# Notebook: a nanobody against a histidine kinase from Pyrobaculum

The target was a histidine kinase from Pyrobaculum, possibly one domain of the full protein.

Target sequence: MNAGAIASKNVICIKPSASILDAAKLMAQRNIGFLIVSSDCKRDLAGVISERDIIRAIASGIQPSEPVDNIMTRKVVYVYKDTPVWEIARLMRKYNIRHILVMDNGQIFGVISIRDLLKESDVIERLVEYAEERIDEISAHD

Starting nanobody, with residues numbered sequentially along the chain: QVQLQESGGGLVQAGGSLRLSCAASGSLSGIYFMGWYRQAPGKQREFVAISGDRFTNYAGSVKGRFTISRDNAKNTVYLQMNSLEPEDTAVYYCNVDILDGDYWGQGTQVTVSA

The two are predicted to dock like this:
């Protein structure tokens, strides 16, 4: 099971010049917590912006009228279509992120949420297998 | 364990250029990102540039003036800094991310005189 098979292709972008308020409104309107910052929503990946980024900016006194370019996360973690789901899970843990971008041939392909990972049968099956191995080690001497 | 060796800092006049380099060695497995951050006196460390496998990104204040590149065979990342301004004065830190670790250099001083 790989990123290409589970990624949502309904990618939602915002331009770097859009205001932080515009980003917050778009997140609220679409009921999402993560936007790709891109001028063309295809090849021009400038960054990503999350609800956490907006909250941090407000807490730091940054005005909602300022552009998202000023507060976006520029260290964009991404994977390719053939990246296996266990590597995606490890990256989410390492970077403390709930969404990961999928790129294909230099273009924005899709987004994977942690919820998408939890729906996959391979991930669930491995967790069950892991738990069963650990349960067999629990002795009856208690 | 990963070791980072930074070089290329120094003193330069405004409008000048410098090239920083950072060589990574040790147990290098699956490098995801190599990059540069900087810290001016009395300020927080800020992002400058980052290079992933097929992706580069820059802070807005340096875009068009700075260029990040990497040599994967040598596990070395470079920062070409052109059109330097006094505001670029800072300690520049190399950062290397691998799957199981996040490593930082000791820093190299860049000073841009007016």
């Amino acid at each position: 099971m790989n990123a290409g098979a589970i990624a949502s292709k309904n990618v939602i972008c915002i331009k770097p010049s859009a205001s932080i308020l515009d980003a917050a409104k778009l997140m609220a309107q679409r009921n999402i917590g993560f936007l790709i910052v891109s001028s063309d929503c295809k090849r021009d990946l400038a960054g990503v912006i999350s609800e956490r980024d907006i909250i941090r900016a407000i807490a730091s006194g940054i005005q909602p009228s300022e552009p998202v370019d000023n507060i976006m996360t520029r260290k964009v973690v991404y994977v390719y279509k053939d990246t296996p789901v266990w590597e995606i899970a490890r990256l989410m843990r390492k970077y403390n992120i709930r969404h990961i971008l999928v790129m294909d041939n230099g273009q924005i392909f899709g987004v994977i949420s942690i919820r998408d990972l939890l729906k996959e049968s391979d991930v669930i099956e491995r967790l069950v297998e892991y738990a069963e191995e650990r349960i067999d080690e629990i002795s009856a001497h208690d | 364990q990963v070791q980072l060796q930074e070089s290329g800092g120094g003193l330069v006049q405004a409008g000048g250029s410098l090239r920083l380099s950072c060589a990574a060695s040790g147990s290098l497995s699956g490098i995801y990102f190599m990059g540069w951050y900087r810290q001016a006196p009395g300020k927080q460390r800020e992002f400058v540039a980052i290079s992933g496998d097929r992706f580069t990104n820059y802070a807005g204040s340096v875009k068009g003036r700075f260029t990040i590149s990497r040599d994967n065979a040598k596990n070395t990342v470079y920062l070409q800094m052109n059109s330097l301004e006094p505001e670029d004065t800072a300690v520049y830190y190399c950062n290397v991310d691998i799957l199981d670790g996040d490593y930082w250099g000791q820093g190299t001083q860049v000073t841009v005189s007016a």

Every structure and every outcome below was computed by a prediction model; none has been tested at the bench.

## CDR1 and the CDR2 tip beside the target's Y78

The first design carried one replacement in CDR2, R54->F. In the starting nanobody, R54 met the target only through its backbone, which hydrogen-bonded to the target's Y78; its charged side chain had no recorded contact. The design ranked better and became the current lead. F54 now lay against the target's Y78, Y80, M103 and G106, and the binder's I31 and D53 also came into contact with Y78. An aromatic side chain probably suited this largely nonpolar and aromatic patch better than a charged one.

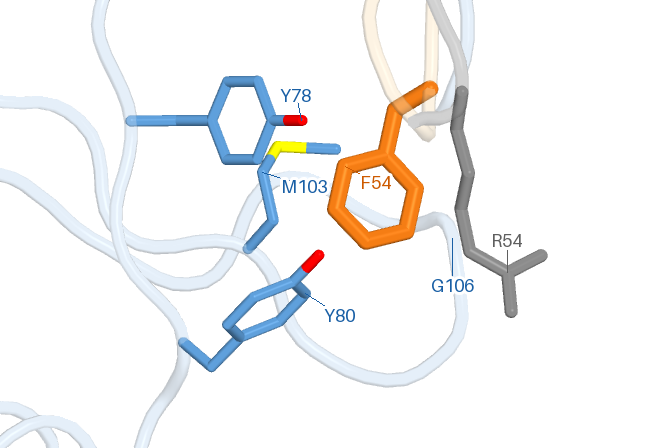
R54->F in close-up, old side chain gray, new one orange and target residues Y78, Y80, M103 and G106 blue, with the old binder laid onto the new pose. Throughout, dashed lines are the polar contacts of just the one model drawn; some don't hold up in repeat predictions, and the text doesn't count them.

The next design paired I31->Y in CDR1 with G52->K in CDR2. I31 had rested on the target's Y78, V79 and Y80, while G52 sat close to Y78 without a firm contact. Together the two replacements were predicted to be beneficial, and the design became the current lead. The side chain of Y31 hydrogen-bonded to the backbone of the target's Y78 and lay against Y78 and L91. K52 touched Y78 too and hydrogen-bonded to it through its own backbone, while D53 gave up its contacts there. Tyrosine can combine ring contacts with a hydrogen bond, which isoleucine cannot, but the gain could not be divided between the two positions.

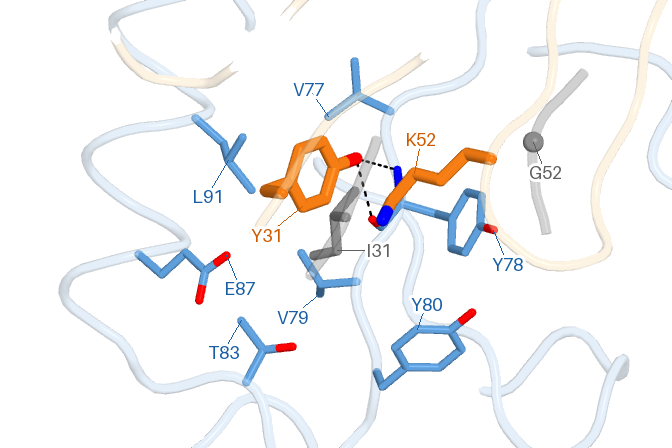
I31->Y and G52->K in close-up, with the target's V77, Y78, V79, Y80, T83, E87 and L91.

Y31->A and A59->E were then tried together. Y31 supplied the contacts just described, to the target's Y78 and L91; A59, in CDR2, was near the target's R74 but hardly engaged it. Predicted affinity fell steeply, and the current lead stayed in place. A31 reached nothing on the target. The neighboring Y32 took over a hydrogen bond to the backbone of Y78 and contact with L91, and the binder's Y37 gained a hydrogen bond to the target's K75, but D97 lost its salt bridge with K94. E59 made no firm contact with R74 despite its opposite charge. Alanine is probably too small to replace the tyrosine, although the share owed to A59->E remained unknown.

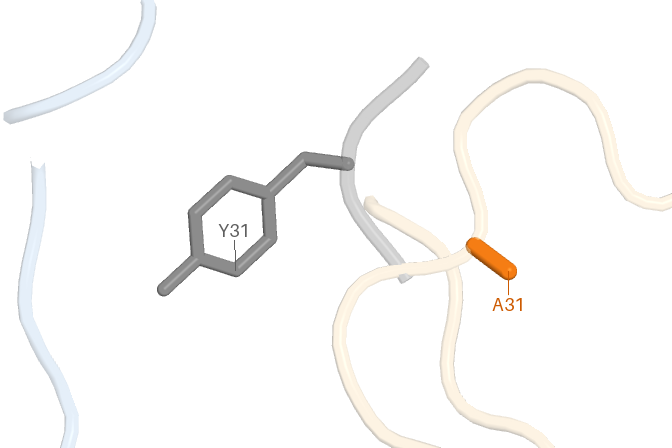
Y31->A in close-up, with the old binder laid onto the new pose; no target residue is close enough to be drawn.

## CDR3 beside the target's R90, L91 and K94

This design changed two CDR3 residues, L99->F and G101->D. L99 had been in contact with the target's R90 and L91, and G101 lay near K94 with little direct contact. The modelled interface deteriorated, so the current lead was kept. F99 still touched R90 and gained a backbone hydrogen bond to K94, but it no longer met L91. D101 engaged K94 no better than glycine had, and the binder's F33 lost its contact with the target's Y95. The lost nonpolar contacts may have outweighed the new hydrogen bond; which replacement did more harm was not resolved.

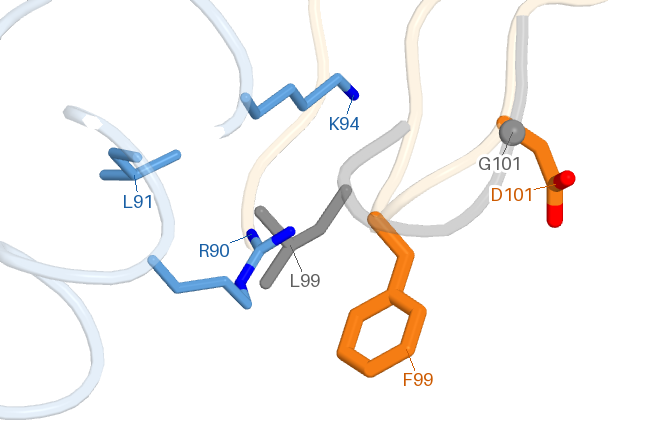
L99->F and G101->D in close-up, with the target's R90, L91 and K94.

## Binder positions 31 and 57

Y31->F was tested alone. It removed only the tyrosine's hydroxyl, and with it the means to hydrogen-bond to the backbone of the target's Y78; the ring had also touched Y78 and L91. The replacement was predicted to be neutral, and the current lead was not changed. F31 shifted its contacts to the target's V77, L91 and Y95, and the binder's L99 now also touched E87. The new nonpolar contacts probably made up for the missing hydrogen bond.

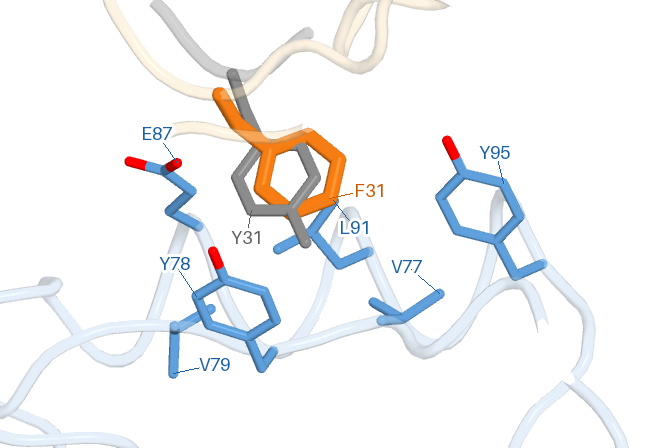
Y31->F in close-up, with the target's V77, Y78, V79, E87, L91 and Y95.

The same Y31->F was next combined with N57->A. N57, in CDR2, used its side chain to hydrogen-bond to the backbone of the target's A46 and R74, and it also lay against R74. The design was predicted to bind far more weakly, leaving the current lead as it was. The model did not place this complex reliably, so its new contacts could not be read. Because Y31->F alone had made little difference, N57->A was the likelier source of the loss: alanine's side chain cannot form hydrogen bonds.

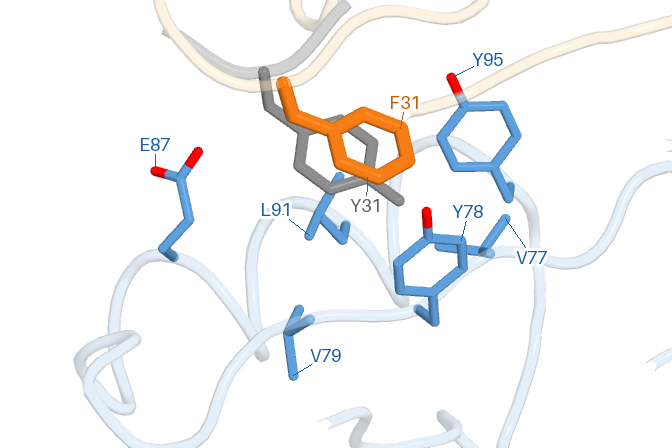
Y31->F, from the design that also carried N57->A, in close-up with the target's V77, Y78, V79, E87, L91 and Y95.

Position 57 was changed again as N57->T, together with D100->E in CDR3. N57 had the same contacts with A46 and R74 as before; D100 had no lasting contact with the target in the current lead. The design ranked far worse and was set aside. T57 still touched R74, but both hydrogen bonds were gone. E100 found no partner, and the binder's L99 lost its contact with R90. Threonine is polar but smaller than asparagine, and here it did not replace those hydrogen bonds, a plausible though unseparated cause.

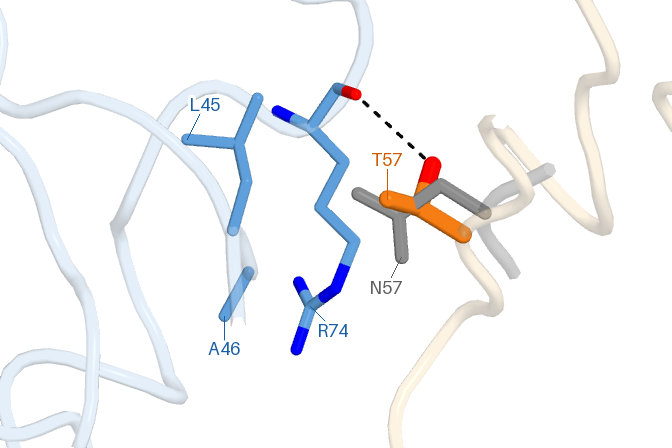
N57->T in close-up, with the target's L45, A46 and R74.

## CDR2 and CDR3 around the target's K75 and Y78

F55->M in CDR2 was joined to D97->W in CDR3. F55 rested on the target's L45, V76 and Y78. D97 held salt bridges with K75 and K94, and it hydrogen-bonded to Y95 and touched it. Predicted affinity dropped a long way, and the current lead stood. No trustworthy arrangement emerged for either new side chain. Tryptophan carries no negative charge to pair with two lysines, which may explain part of the loss, but the contribution of F55->M could not be separated.

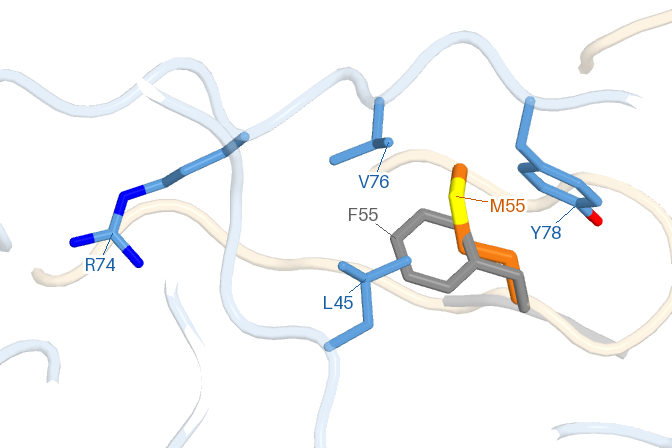
F55->M in close-up, the variant laid onto the earlier design's pose, with the target's L45, R74, V76 and Y78.

G101->E was made alone. The glycine still sat near the target's K94 without engaging it firmly. This single replacement was predicted to be strongly deleterious, and the current lead was retained. E101 remained just as loosely associated with K94, so its opposite charge brought no visible salt bridge. The contacts do not explain the size of the drop.

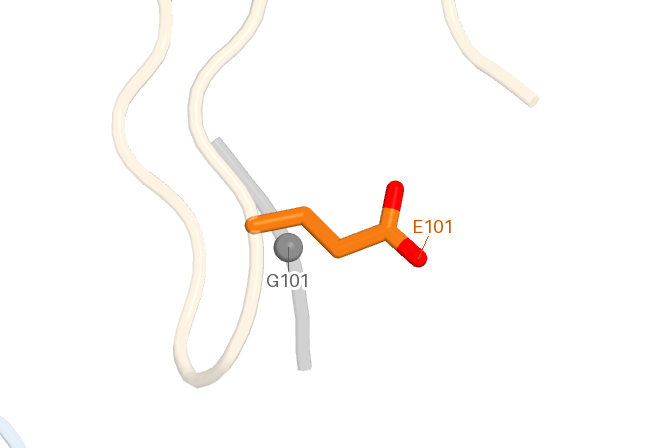
G101->E in close-up; no target residue is close enough to be drawn.

Two CDR2 replacements followed, D53->H and Y58->F. D53 hydrogen-bonded to the target's Y80, while Y58 hydrogen-bonded to R74 through its backbone. The design was predicted to bind much more weakly and did not displace the current lead. Yet H53 kept the hydrogen bond to Y80 and even lay against it, and F58 kept its backbone hydrogen bond to R74. The contacts therefore give no reason for the loss, nor do they show which replacement caused it.

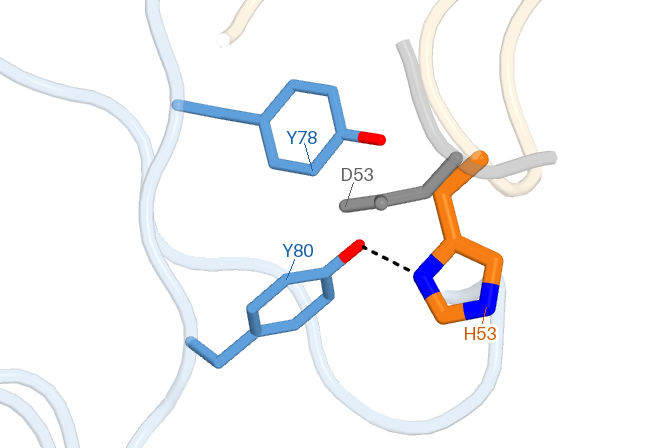
D53->H in close-up, with the target's Y78 and Y80.

The following design combined F33->Q in CDR1 with I50->F in CDR2. F33 lay against the target's K75, V77 and Y95, and I50 touched K75. The modelled interface deteriorated severely, and the current lead was unchanged. Neither new residue could be positioned with confidence. Glutamine lacks the aromatic ring that F33 had offered to V77 and Y95, a possible cause, but I50->F was not tested separately.

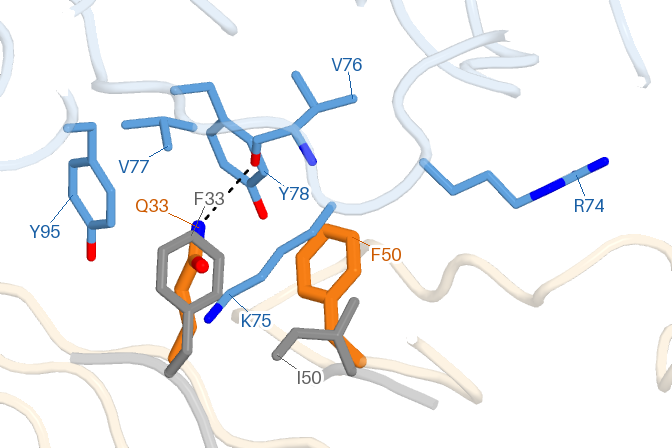
F33->Q and I50->F in close-up, with the target's R74, K75, V76, V77, Y78 and Y95.

Y31->R and G101->S were then introduced together. Y31 again hydrogen-bonded to the backbone of the target's Y78 and touched Y78 and L91; G101 was close to K94 with no firm contact. The result ranked far worse, so the current lead remained. The predicted placement was too uncertain to assign new contacts. Arginine replaces an aromatic ring with a charged chain, which may suit L91 poorly, but G101->S could also have contributed.

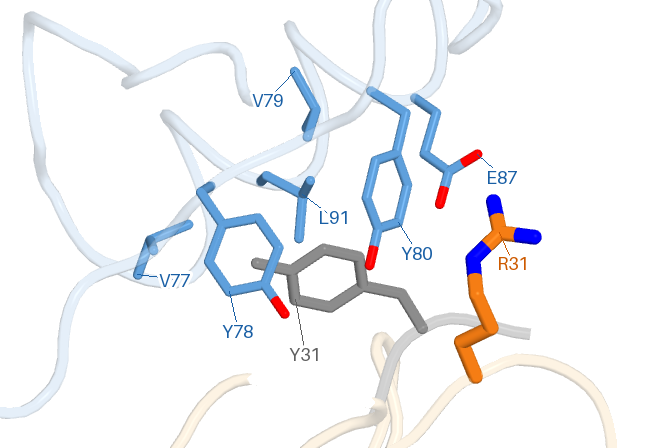
Y31->R in close-up, the variant laid onto the earlier design's pose, with the target's V77, Y78, V79, Y80, E87 and L91.

## Binder position 55 and its neighbors

This design brought together Y32->L in CDR1 and F55->W in CDR2. Y32 had no lasting contact with the target in the current lead, while F55 lay against L45, V76 and Y78. The modelled interface improved, and this design became the current lead. W55 kept all three of those contacts and added a side-chain hydrogen bond to the backbone of L45. L32 touched nothing on the target, and N57 no longer lay against R74, though its hydrogen bonds remained. Tryptophan's ability to hydrogen-bond as well as offer a large ring probably helped, but Y32->L was not isolated.

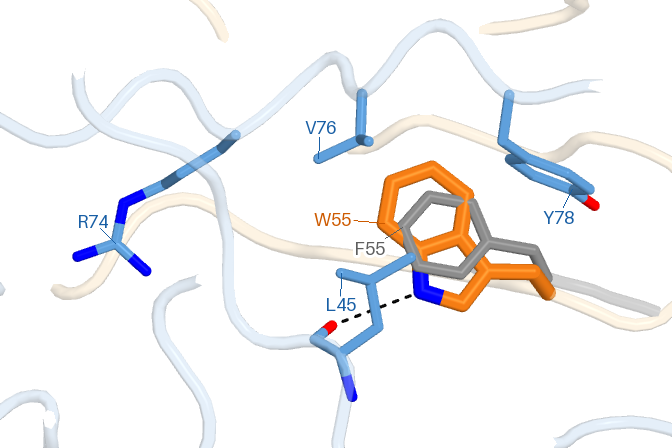
F55->W in close-up, with the target's L45, R74, V76 and Y78.

Y31->F returned in this new background, now with N57->V. Y31 touched the target's V77, Y78 and L91 and hydrogen-bonded to the backbone of Y78; N57 hydrogen-bonded to the backbone of A46 and R74. The pair was predicted to be highly deleterious, and the current lead was kept. F31 lost its hold on the target, V57 touched only R74, and the backbone hydrogen bond from Y58 to R74 disappeared. Valine's side chain cannot replace asparagine's hydrogen bonds, a likely contributor, though F31 also fared worse here than when tested alone earlier.

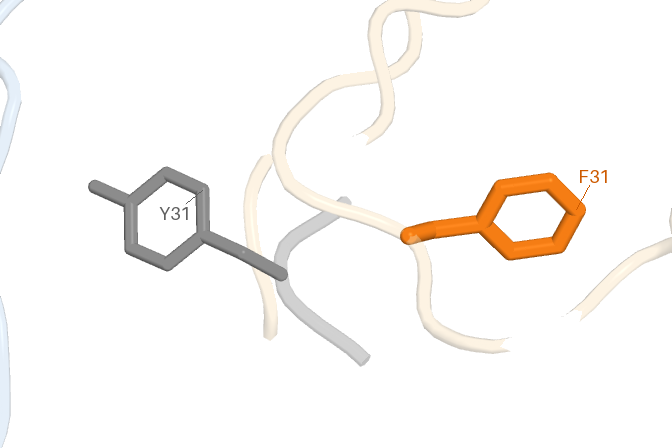
Y31->F in close-up, the old binder laid onto the new pose; no target residue is close enough to be drawn.

D53->N and G101->R formed the next pair. D53 was hydrogen-bonded to the target's Y80, and G101 had only its loose proximity to K94. Predicted affinity fell sharply, and the current lead held. The model gave no dependable position for either replacement. Arginine would bring a positive charge near the positively charged K94, which may have been unfavorable, but the effect of D53->N was not separated.

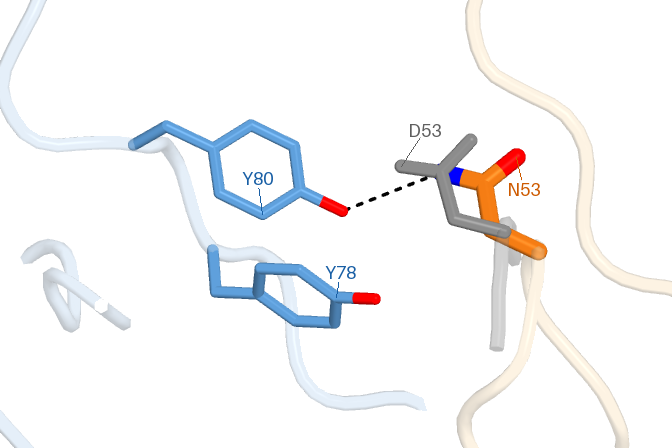
D53->N in close-up, with the target's Y78 and Y80.

W55->F was combined with A59->W. W55 touched the target's L45, V76 and Y78 and hydrogen-bonded to the backbone of L45, whereas A59 lay near R74 without a firm contact. The design ranked worse, and the current lead was retained. F55 preserved the ring contacts but not the hydrogen bond, while W59 gained contact with R74. Phenylalanine's side chain cannot make that hydrogen bond, which fits the loss, although W59 may have added to it.

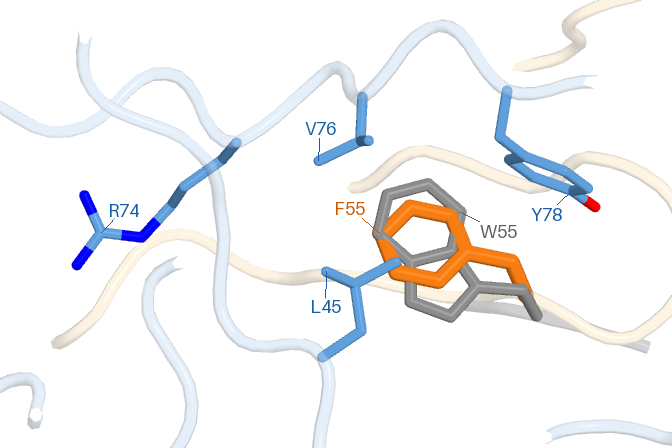
W55->F in close-up, with the target's L45, R74, V76 and Y78.

The next design replaced two CDR2 neighbors, W55->I and N57->W. W55 had the contacts just listed, and N57 hydrogen-bonded to the backbone of A46 and R74. The pair was predicted to bind far more weakly, and the current lead did not change. I55 met only Y78. W57 touched L45, R74, V76 and Y78 and hydrogen-bonded to the backbone of L45 and R74, while D53 gained a hydrogen bond to Y78. Moving the large ring to position 57 thus recovered many contacts but not the hydrogen bond to A46, which may have mattered.

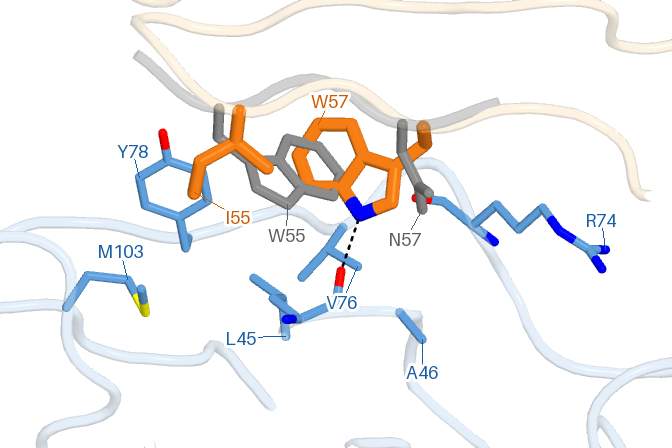
W55->I and N57->W in close-up, with the target's L45, A46, R74, V76, Y78 and M103.

Y31->L and W55->G were tried together. Y31 touched V77, Y78 and L91 and hydrogen-bonded to the backbone of Y78; W55 held L45, V76 and Y78. Predicted affinity fell heavily, and the current lead was left standing. The new side chains had no reliable placement. Both aromatic rings were gone, a probable reason for the loss, but the two effects could not be told apart.

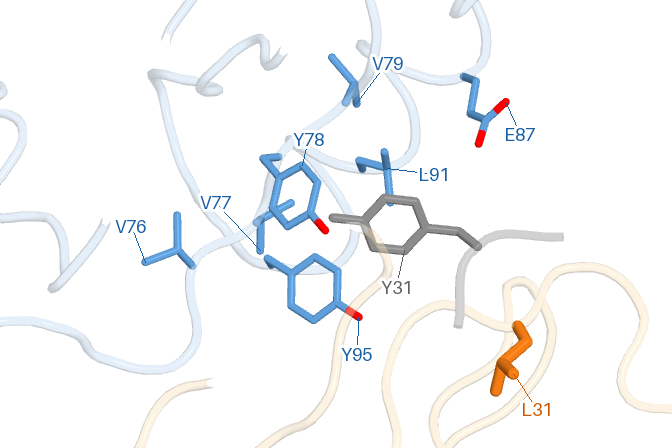
Y31->L in close-up, the variant laid onto the earlier design's pose, with the target's V76, V77, Y78, V79, E87, L91 and Y95.

## The whole interface

The best design overall was the one that introduced L32 and W55, which also carried Y31, K52 and F54 from earlier. It was predicted to bind far more tightly than the starting nanobody.

Final nanobody: QVQLQESGGGLVQAGGSLRLSCAASGSLSGYLFMGWYRQAPGKQREFVAISKDFWTNYAGSVKGRFTISRDNAKNTVYLQMNSLEPEDTAVYYCNVDILDGDYWGQGTQVTVSA

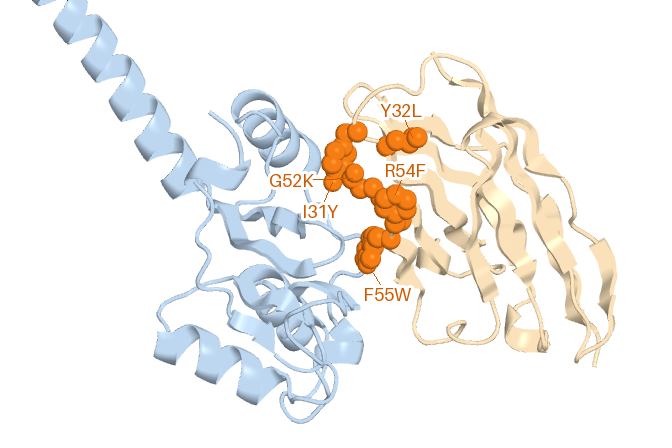
The whole final complex, with the target pale blue, the binder pale orange and the side chains that differ from the start shown as orange spheres.

The predictions favor a binder that surrounds the target's Y78 and reaches L45 on one side and L91 on the other. Position 31 favored an aromatic side chain: tyrosine and phenylalanine were equivalent when compared alone, while designs with alanine, arginine or leucine fell far behind, always alongside a second replacement. Position 55 favored a large ring, with tryptophan ahead of phenylalanine in paired designs; methionine, isoleucine and glycine appeared only in much weaker ones. F54 accompanied a predicted gain when introduced, but it was not among the firm contacts of the final complex, so its role there is less clear.

Asparagine at position 57 is best kept for its hydrogen bonds to the backbone of A46 and R74. Alanine, threonine, valine and tryptophan all coincided with large predicted losses, though never as single replacements. Aspartate at position 97 suits the target's K75 and K94 by charge, and F33 offers a ring to V77 and Y95; each was challenged only once, in a pair. D53 is also best left alone, although the contacts did not show why histidine fared badly.

In CDR3, L99 is favored against R90 and L91. Glycine at 101 deserves the most caution: glutamate alone was strongly unfavorable there, and aspartate, serine and arginine appeared only in designs that ranked worse. Being near K94 was not enough to make an acidic side chain useful.